# Side-chain swaps in a nanobody against bacterial cytidine deaminase

A tyrosine on one helix is the most distinctive residue of this site on bacterial cytidine deaminase, touched by both the framework and CDR3 of the starting nanobody. All structures and outcomes here are computed predictions, not laboratory measurements.

Target: MELSPQERTQLCQAAKKAAQLAYAPYSKFRVGAAVLGKNKIYEGTNVENASYGLCLCAERSALAYAISQGEREFRAIAVACIDAKDPNNIQLMMPCGACRQWIAELAPNAEIIICGTDHQSFSLEDLLPMAFRLE

Starting nanobody: QVKLEESGGGLVQAGRSLRLSCAASEHLSRHFAMGWFRQAPGKERESVAVINYDGDFTSYADSVKGRFTISRDNAKKTLYLQMNSLKPEDTAVYYCAAILLSRNQILSWGQGTQVTVSS

In silico complex, binder last:
């Protein structure tokens, strides 16, 4: 079911607000996410770690929180960075491989919203071409 | 896309030192960390050391703590790894990487440089 423009705006505002709380002391690149469940928004942030492999992306943080609160229906996932130098360059905001696997498992039909100057929406399937451009 | 080129590898006796360098083709964003990874024959590539842009954060694998020192010179676009007290177990191909920690992404890899430590 497609989100209204108002719902997309609200979700992106939540993601941007969440990003303020990100734990990003090493990159100083703060990312927030907002997951829309059935009736509720669940927020998350990136959480960096001194060990490279233990960093947690904002999308997974928000999904884990939603699941822990009992949510099982996921309509949309919005991602925002508040430190991006070029807001038109959304490549650094696209879900990484681990996040795509989590989305595929938990929220395969969710609208993925990249929150920039204007919002851009993708399905999980749309993300396949982006992997080639990172090379 | 940024290109990374490692140098400084070679054959060295156990207990001796080597210094690896990695040159980046362009200046990296202040949001990018850089790191050294290594892959021994028949093993998976593992993280060795990571340094953020400002150099006020470093992380080391337990097996190299106290022996290896990572550093970077942003003006020269160069990453370094000083490897002291080398052991045969340090034998591997060493790779340089540019990393966006907040997205847990390797943005670019170098081609690798071989380090061989003889007993």
């Amino acid at each position: 079911m497609e989100l209204s423009p108002q719902e997309r705006t609200q979700l992106c505002q939540a993601a941007k607000k969440a990003a303020q709380l990100a734990y990003a002391p090493y990159s100083k690149f703060r990312v927030g996410a907002a997951v829309l469940g059935k009736n509720k928004i669940y927020e998350g942030t990136n959480v960096e770690n001194a060990s490279y492999g233990l960093c947690l992306c904002a999308e997974r943080s928000a999904l884990a929180y939603a699941i822990s609160q009992g949510e099982r229906e996921f309509r949309a996932i919005a991602v925002a960075c508040i430190d991006a130098k070029d807001p038109n360059n959304i490549q650094l905001m696209m879900p990484c491989g681990a996040c795509r696997q989590w989305i595929a498992e938990l929220a395969p039909n969710a609208e993925i919203i990249i929150c920039g100057t204007d919002h851009q929406s993708f399905s999980l399937e749309d993300l396949l071409p982006m992997a080639f451009r990172l090379e | 896309q940024v290109k990374l080129e490692e140098s400084g590898g070679g054959l060295v006796q156990a207990g001796r030192s080597l210094r690896l360098s990695c040159a980046a083709s362009e200046h990296l964003s202040r949001h990018f960390a850089m790191g050294w990874f290594r892959q021994a024959p028949g093993k998976e590539r593992e993280s060795v050391a990571v340094i953020n842009y400002d150099g006020d954060f470093t992380s080391y694998a337990d097996s190299v703590k106290g022996r290896f020192t990572i550093s970077r010179d942003n003006a020269k676009k160069t990453l370094y790894l000083q490897m002291n007290s080398l052991k045969p177990e340090d034998t591997a191909v060493y790779y340089c990487a540019a990393i966006l920690l907040s997205r847990n992404q390797i943005l670019s890899w170098g081609q690798g440089t071989q380090v061989t430590v003889s007993s």

Numbering is sequential along each chain, not an antibody scheme. Every swap is in the binder. Each candidate is compared with the parent sequence, the best design so far, and its swaps are dropped unless stated otherwise. Swaps come in pairs, so individual effects can only be inferred.

## p.His31Ser and p.Arg103Lys

In CDR1, His31 hydrogen-bonds to the backbone of target Ser27 and Lys28. In CDR3, Arg103 forms a salt bridge with target Glu59 and hydrogen-bonds to the backbone from Leu92 to Met94. The candidate is predicted to bind much more weakly, and no reliable pose emerges. Lysine keeps the charge but probably cannot reproduce arginine's spread of hydrogen bonds.

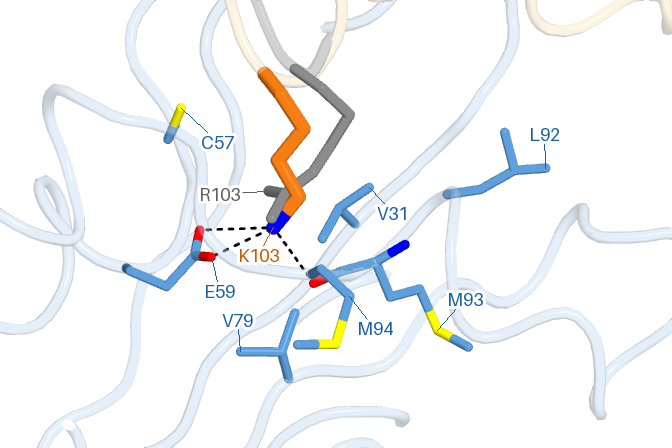
The p.Arg103Lys swap, with the old side chain gray, the new one orange, and target residues including Glu59 and Leu92 blue. Here and below, any dashes link polar atoms that lie close in one sampled model; some don't hold up in repeat predictions, and the text doesn't count them.

## p.Asp54Thr and p.Asn104Tyr

Asp54 in CDR2 pairs with target Lys28, while Asn104 in CDR3 rests against target Cys55 and Cys57. Predicted binding is weaker. Thr54 has no lasting contact, whereas Tyr104 gains hydrogen bonds to target Asn46, Glu48 and Tyr52. The lost salt bridge or the ring's bulk may outweigh these gains.

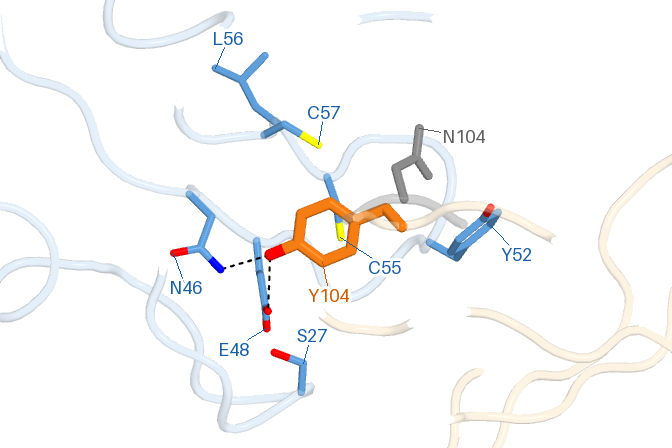
The p.Asn104Tyr swap with target Asn46, Glu48 and Tyr52.

## p.Ile99Val and p.Ser102Ile

In CDR3, Ile99 touches target Tyr52, and Ser102 hydrogen-bonds to target Phe29 and Glu48. This pair is predicted to bind more weakly. The pose is uncertain, so it is only a guess that isoleucine crowds position 102.

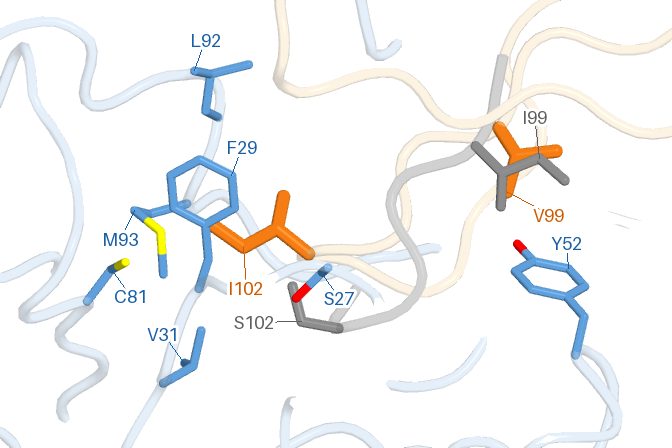
The p.Ser102Ile and p.Ile99Val swaps with target Phe29 and Tyr52.

## p.Asn52Gly and p.Asn104Gln

Binder Asn52 in CDR2 touches target Tyr26, and Asn104 lies against target Cys55 and Cys57. The candidate is predicted to bind more tightly and becomes the parent sequence. Gly52 makes no sustained contact, but Gln104 hydrogen-bonds to target Arg60 and the backbone of Tyr52 and Gly53. An extra methylene probably brings the amide within reach of these partners.

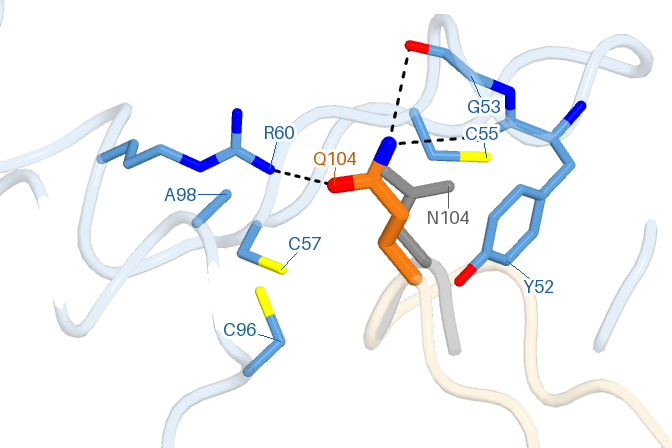
The p.Asn104Gln swap with target Tyr52, Gly53 and Arg60.

## p.Phe57Trp and p.Ser102Ala

Phe57 in CDR2 lies against target Tyr26 and Ala50, while the Ser102 hydroxyl bonds to the backbone of target Phe29. Predicted binding tightens, and both swaps enter the parent sequence. Trp57 retains the packing and adds a hydrogen bond to the target Tyr26 backbone, plausibly the source of the gain. Ala102 gives up the hydroxyl but still touches target Phe29 and keeps its backbone bond to Glu48.

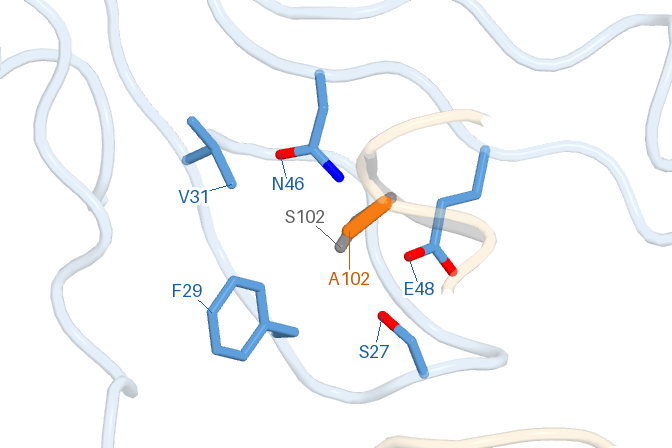
The p.Ser102Ala swap with target Phe29, Asn46 and Glu48.

## p.Phe32Tyr and p.Ser59Gly

Phe32 in CDR1 contacts target Leu92, and Ser59 in CDR2 contacts target Ala50. The result is predicted to bind more weakly. Tyr32 still meets target Leu92, but Gly59 loses its contact, and binder Leu100 and Leu107 lose packing too. Removing the side chain at 59 may loosen this edge of the interface.

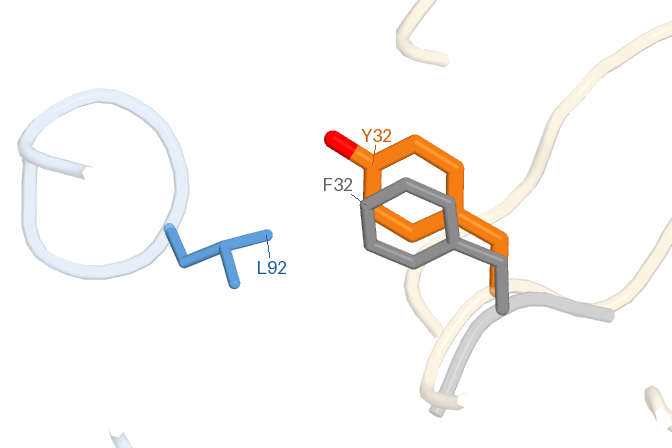
The p.Phe32Tyr swap with target Leu92.

## p.Leu101Ile and p.Ala102Arg

Leu101 in CDR3 sits among target Tyr26, Tyr52 and Cys55, and Ala102 adjoins target Phe29 and Glu48. Binding is predicted to be far weaker, with no dependable pose. Despite the nearby negative charge, arginine may be too large, and isoleucine's branching could also disturb the loop.

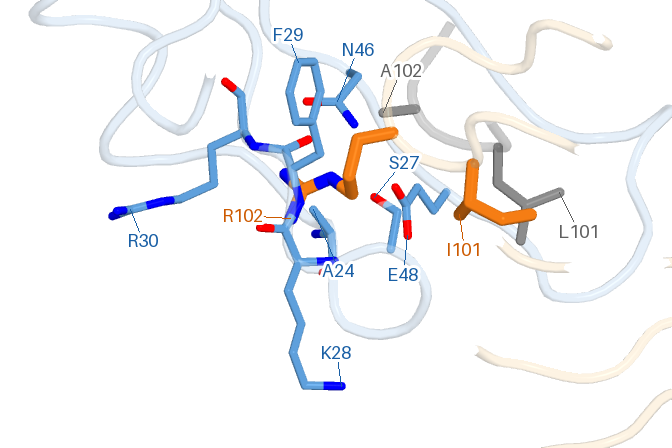
The p.Ala102Arg and p.Leu101Ile swaps, laid onto the parent sequence's pose, with target Phe29, Asn46 and Glu48.

## p.Trp57Phe and p.Ile106His

Trp57 packs against and hydrogen-bonds to target Tyr26, while Ile106 in CDR3 leans on target Tyr52. The candidate is predicted to bind much more weakly. Phe57 loses the hydrogen bond and the contact with target Ala50. His106 bonds to target Tyr52, but Gln104 loses its bonds there. This fits a role for the indole NH, although the histidine may share the blame.

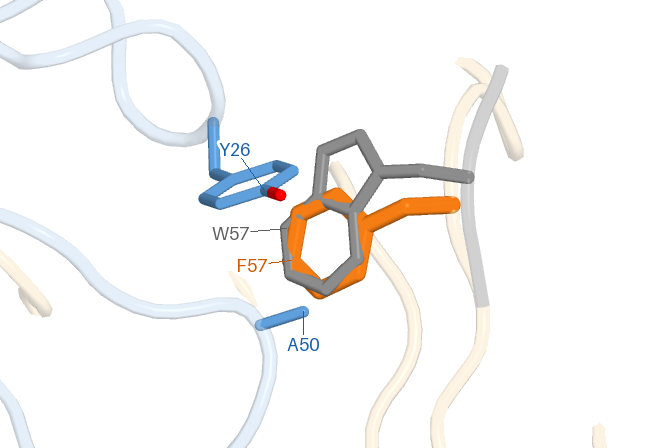
The p.Trp57Phe swap with target Tyr26 and Ala50.

## p.Ser59Tyr and p.Leu107Pro

Ser59 touches target Ala50, and Leu107 in CDR3 touches target Leu92. Predicted binding is essentially unchanged, so the parent sequence stays. Tyr59 extends to target Ser51, while Pro107 has no regular partner. Either both positions are tolerant or the effects cancel.

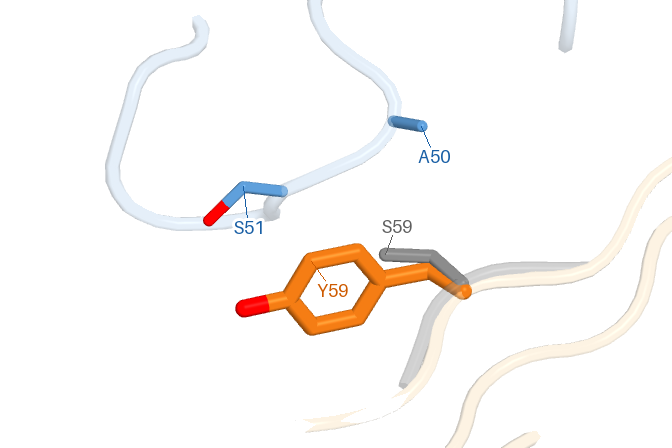
The p.Ser59Tyr swap with target Ala50 and Ser51.

## p.Phe32Trp and p.Ala102Tyr

Phe32 meets target Leu92, while Ala102 meets target Phe29 and Glu48. With both swaps, the nanobody is predicted to bind more weakly. Trp32 keeps its contact. Tyr102 reaches target Val31 but loses the backbone bond to Glu48, and Arg103 no longer touches Val31. The ring seems to take space its neighbor needs.

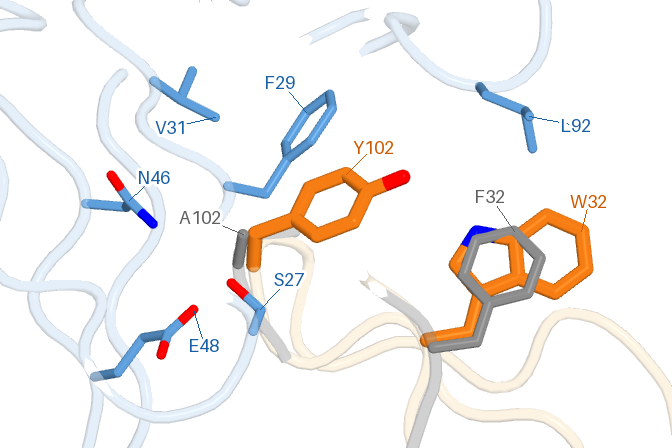
The p.Ala102Tyr and p.Phe32Trp swaps with target Phe29, Val31 and Leu92.

## p.Arg103Leu and p.Gln104Phe

Arg103 engages target Glu59 and the Leu92 to Met94 backbone, and Gln104 bonds to target Tyr52, Gly53, Cys55 and Arg60. Predicted binding weakens sharply, and the candidate cannot be placed with confidence. Neither new side chain can form hydrogen bonds, which probably leaves these polar groups unsatisfied.

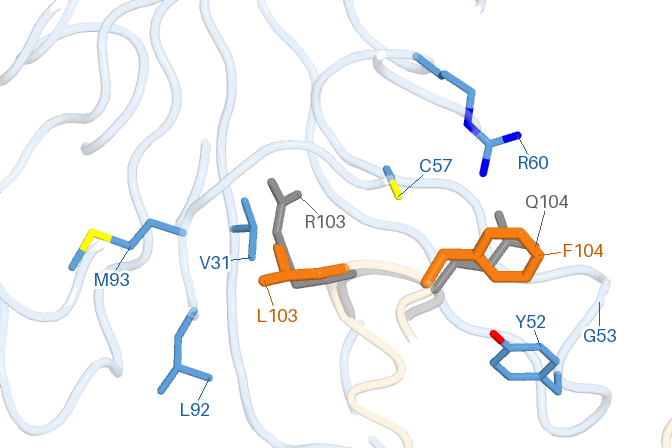
The p.Gln104Phe and p.Arg103Leu swaps with target Tyr52, Arg60 and Leu92.

## p.Trp57Ser and p.Ile106Tyr

Trp57 covers target Tyr26 and Ala50, and Ile106 contacts target Tyr52. This combination is predicted to bind far more weakly. Ser57 still touches target Tyr26 and now bonds to Tyr52, but Tyr106 finds no stable contact. Binder Ile99 and Leu101 also lose packing, and Asp56 loses a salt bridge to target Lys28, suggesting that the interface shifts.

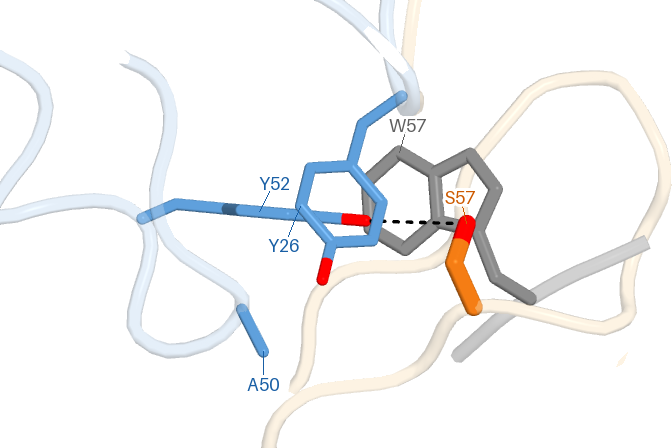
The p.Trp57Ser swap with target Tyr26, Ala50 and Tyr52.

## p.Ser59Asp and p.Ile99Leu

Ser59 rests on target Ala50, and Ile99 on target Tyr52. The candidate is predicted to bind more tightly and becomes the parent sequence. Asp59 additionally touches target Ser51. Leu99 stays on target Tyr52, while Leu101 leaves it. A better fit is possible, but these modest changes do not clearly explain the gain.

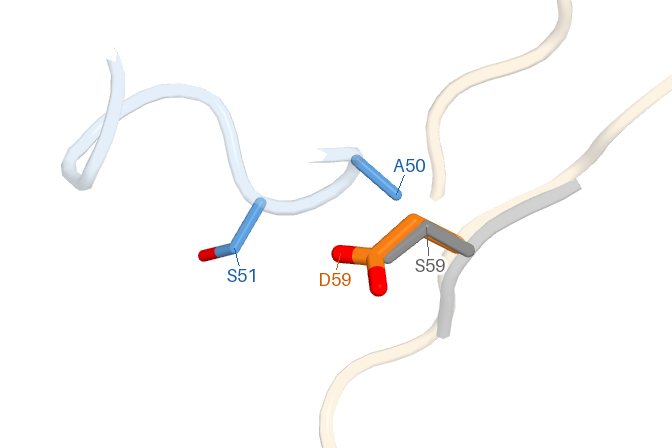
The p.Ser59Asp swap with target Ala50 and Ser51.

## p.Asp59Met and p.Arg103Ile

Binder Asp59 contacts target Ala50 and Ser51, while Arg103 holds target Glu59 and the Leu92 to Met94 backbone. Much weaker binding is predicted. Met59 preserves the packing, but Ile103 only grazes target Cys57, Leu92 and Cys96. Loss of the arginine's polar network is the likelier cause.

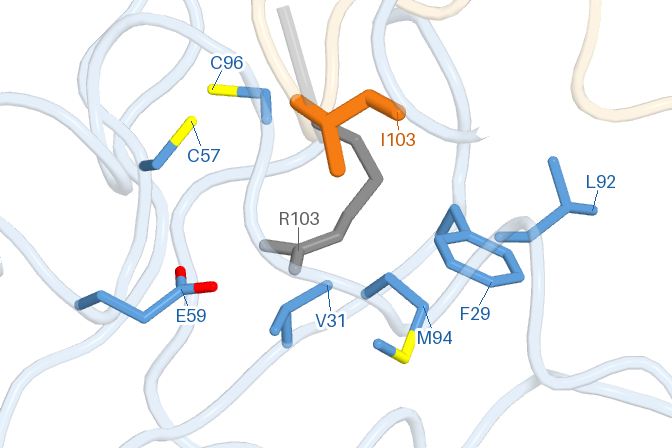
The p.Arg103Ile swap with target Cys57, Glu59, Leu92 and Cys96.

## p.Leu100Gln and p.Arg103Leu

Leu100 in CDR3 lies on target Phe29, as does Arg103, which also pairs with target Glu59. The variant is predicted to bind much more weakly. Gln100 keeps its contact, and Leu103 touches target Val31 and Met93 but makes no polar bonds. Ala102 and Gln104 lose backbone bonds as well, so arginine may help position the whole loop.

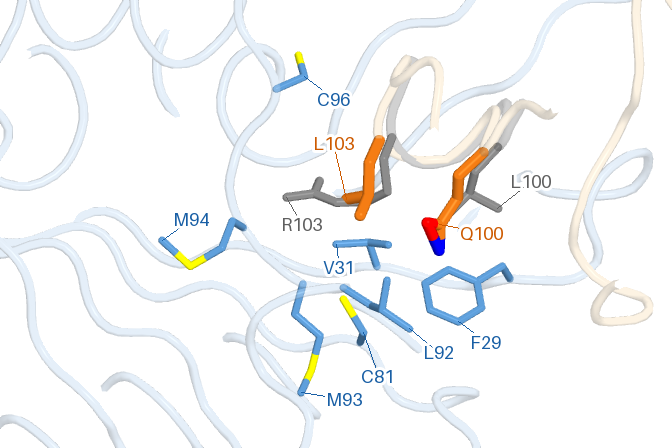
The p.Arg103Leu and p.Leu100Gln swaps with target Phe29, Val31 and Met93.

## p.Leu99Tyr and p.Leu101Met

Leu99 touches target Tyr52, and Leu101 touches target Tyr26, Glu48 and Cys55. Predicted binding is weaker. Tyr99 remains on target Tyr52, while Met101 trades Glu48 for Ala50. Ala102 loses its bond to target Glu48 and Gln104 its bond to Gly53, hinting that the new shapes displace CDR3.

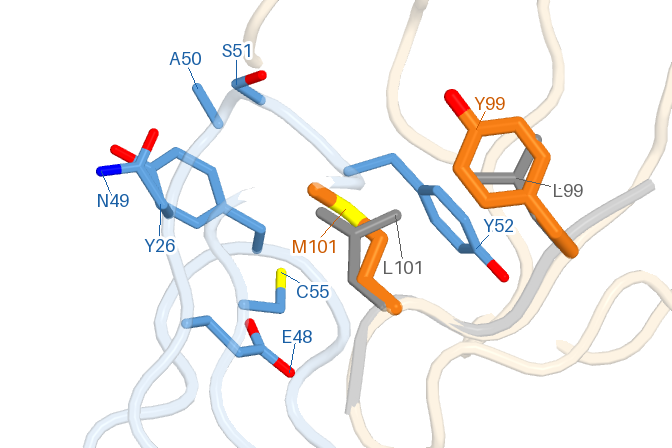
The p.Leu101Met and p.Leu99Tyr swaps with target Tyr26, Ala50 and Tyr52.

## p.Trp57His and p.Asp59Asn

Trp57 packs against target Tyr26 and bonds to its backbone, and Asp59 touches target Ala50 and Ser51. The candidate is predicted to bind far more weakly. His57 contacts target Pro25 and Tyr26 without the hydrogen bond, and Asn59 retains only Ala50. The smaller ring probably cannot place its NH as tryptophan does, though the lost charge may also matter.

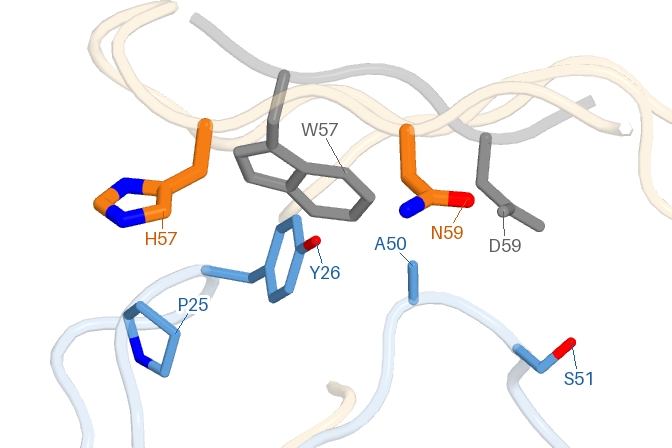
The p.Trp57His and p.Asp59Asn swaps with target Pro25, Tyr26, Ala50 and Ser51.

## p.Leu100His and p.Arg103His

Leu100 rests on target Phe29, and Arg103 links target Glu59 with the Leu92 to Met94 backbone. This pair is predicted to bind more weakly. His100 stays on target Phe29. His103 keeps target Val31 and the bond to Leu92 but loses the salt bridge, so it appears to replace only part of arginine's function.

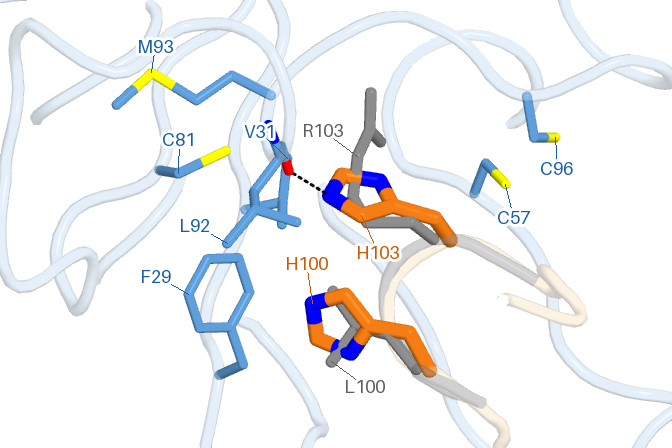
The p.Arg103His and p.Leu100His swaps with target Phe29, Val31 and Leu92.

## The final design

The best design carries p.Asn52Gly, p.Phe57Trp, p.Ser59Asp, p.Ile99Leu, p.Ser102Ala and p.Asn104Gln. It is predicted to bind much more tightly than the starting nanobody, with a confidently modelled interface.

Final sequence: QVKLEESGGGLVQAGRSLRLSCAASEHLSRHFAMGWFRQAPGKERESVAVIGYDGDWTDYADSVKGRFTISRDNAKKTLYLQMNSLKPEDTAVYYCAALLLARQQILSWGQGTQVTVSS

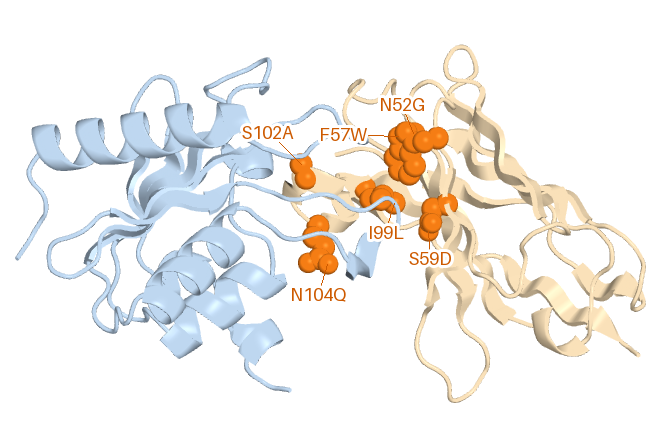
The final complex, with the target pale blue, the binder pale orange, and side chains that differ from the start as orange spheres.

## What the target wants from a binder

The predictions favor a polar CDR3 core. Arg103 reaches both target Glu59 and the Leu92 to Met94 backbone, and every candidate replacing it fares worse. Gln104 suits target Arg60 and the backbone around Tyr52. Binder position 102 appears to need a small side chain, preserving its backbone bond to target Glu48.

Around this core, the predictions favor aliphatic packing: Leu99 and Ile106 on target Tyr52, Leu100 on Phe29, and Leu101 between Tyr26 and Cys55. In CDR2, Trp57 offers target Tyr26 both a broad ring and a hydrogen bond, while position 59 seems more permissive. The final design also keeps His31 along target Ser27 to Phe29, Phe32 on Leu92, and Asp56 paired with Lys28.

The predictions argue against replacing Arg103 or Trp57, adding bulk at 102, and placing aromatic rings at 104 or 106, although no swap is tested alone. New contacts seem to help only when the existing hydrogen-bond network survives.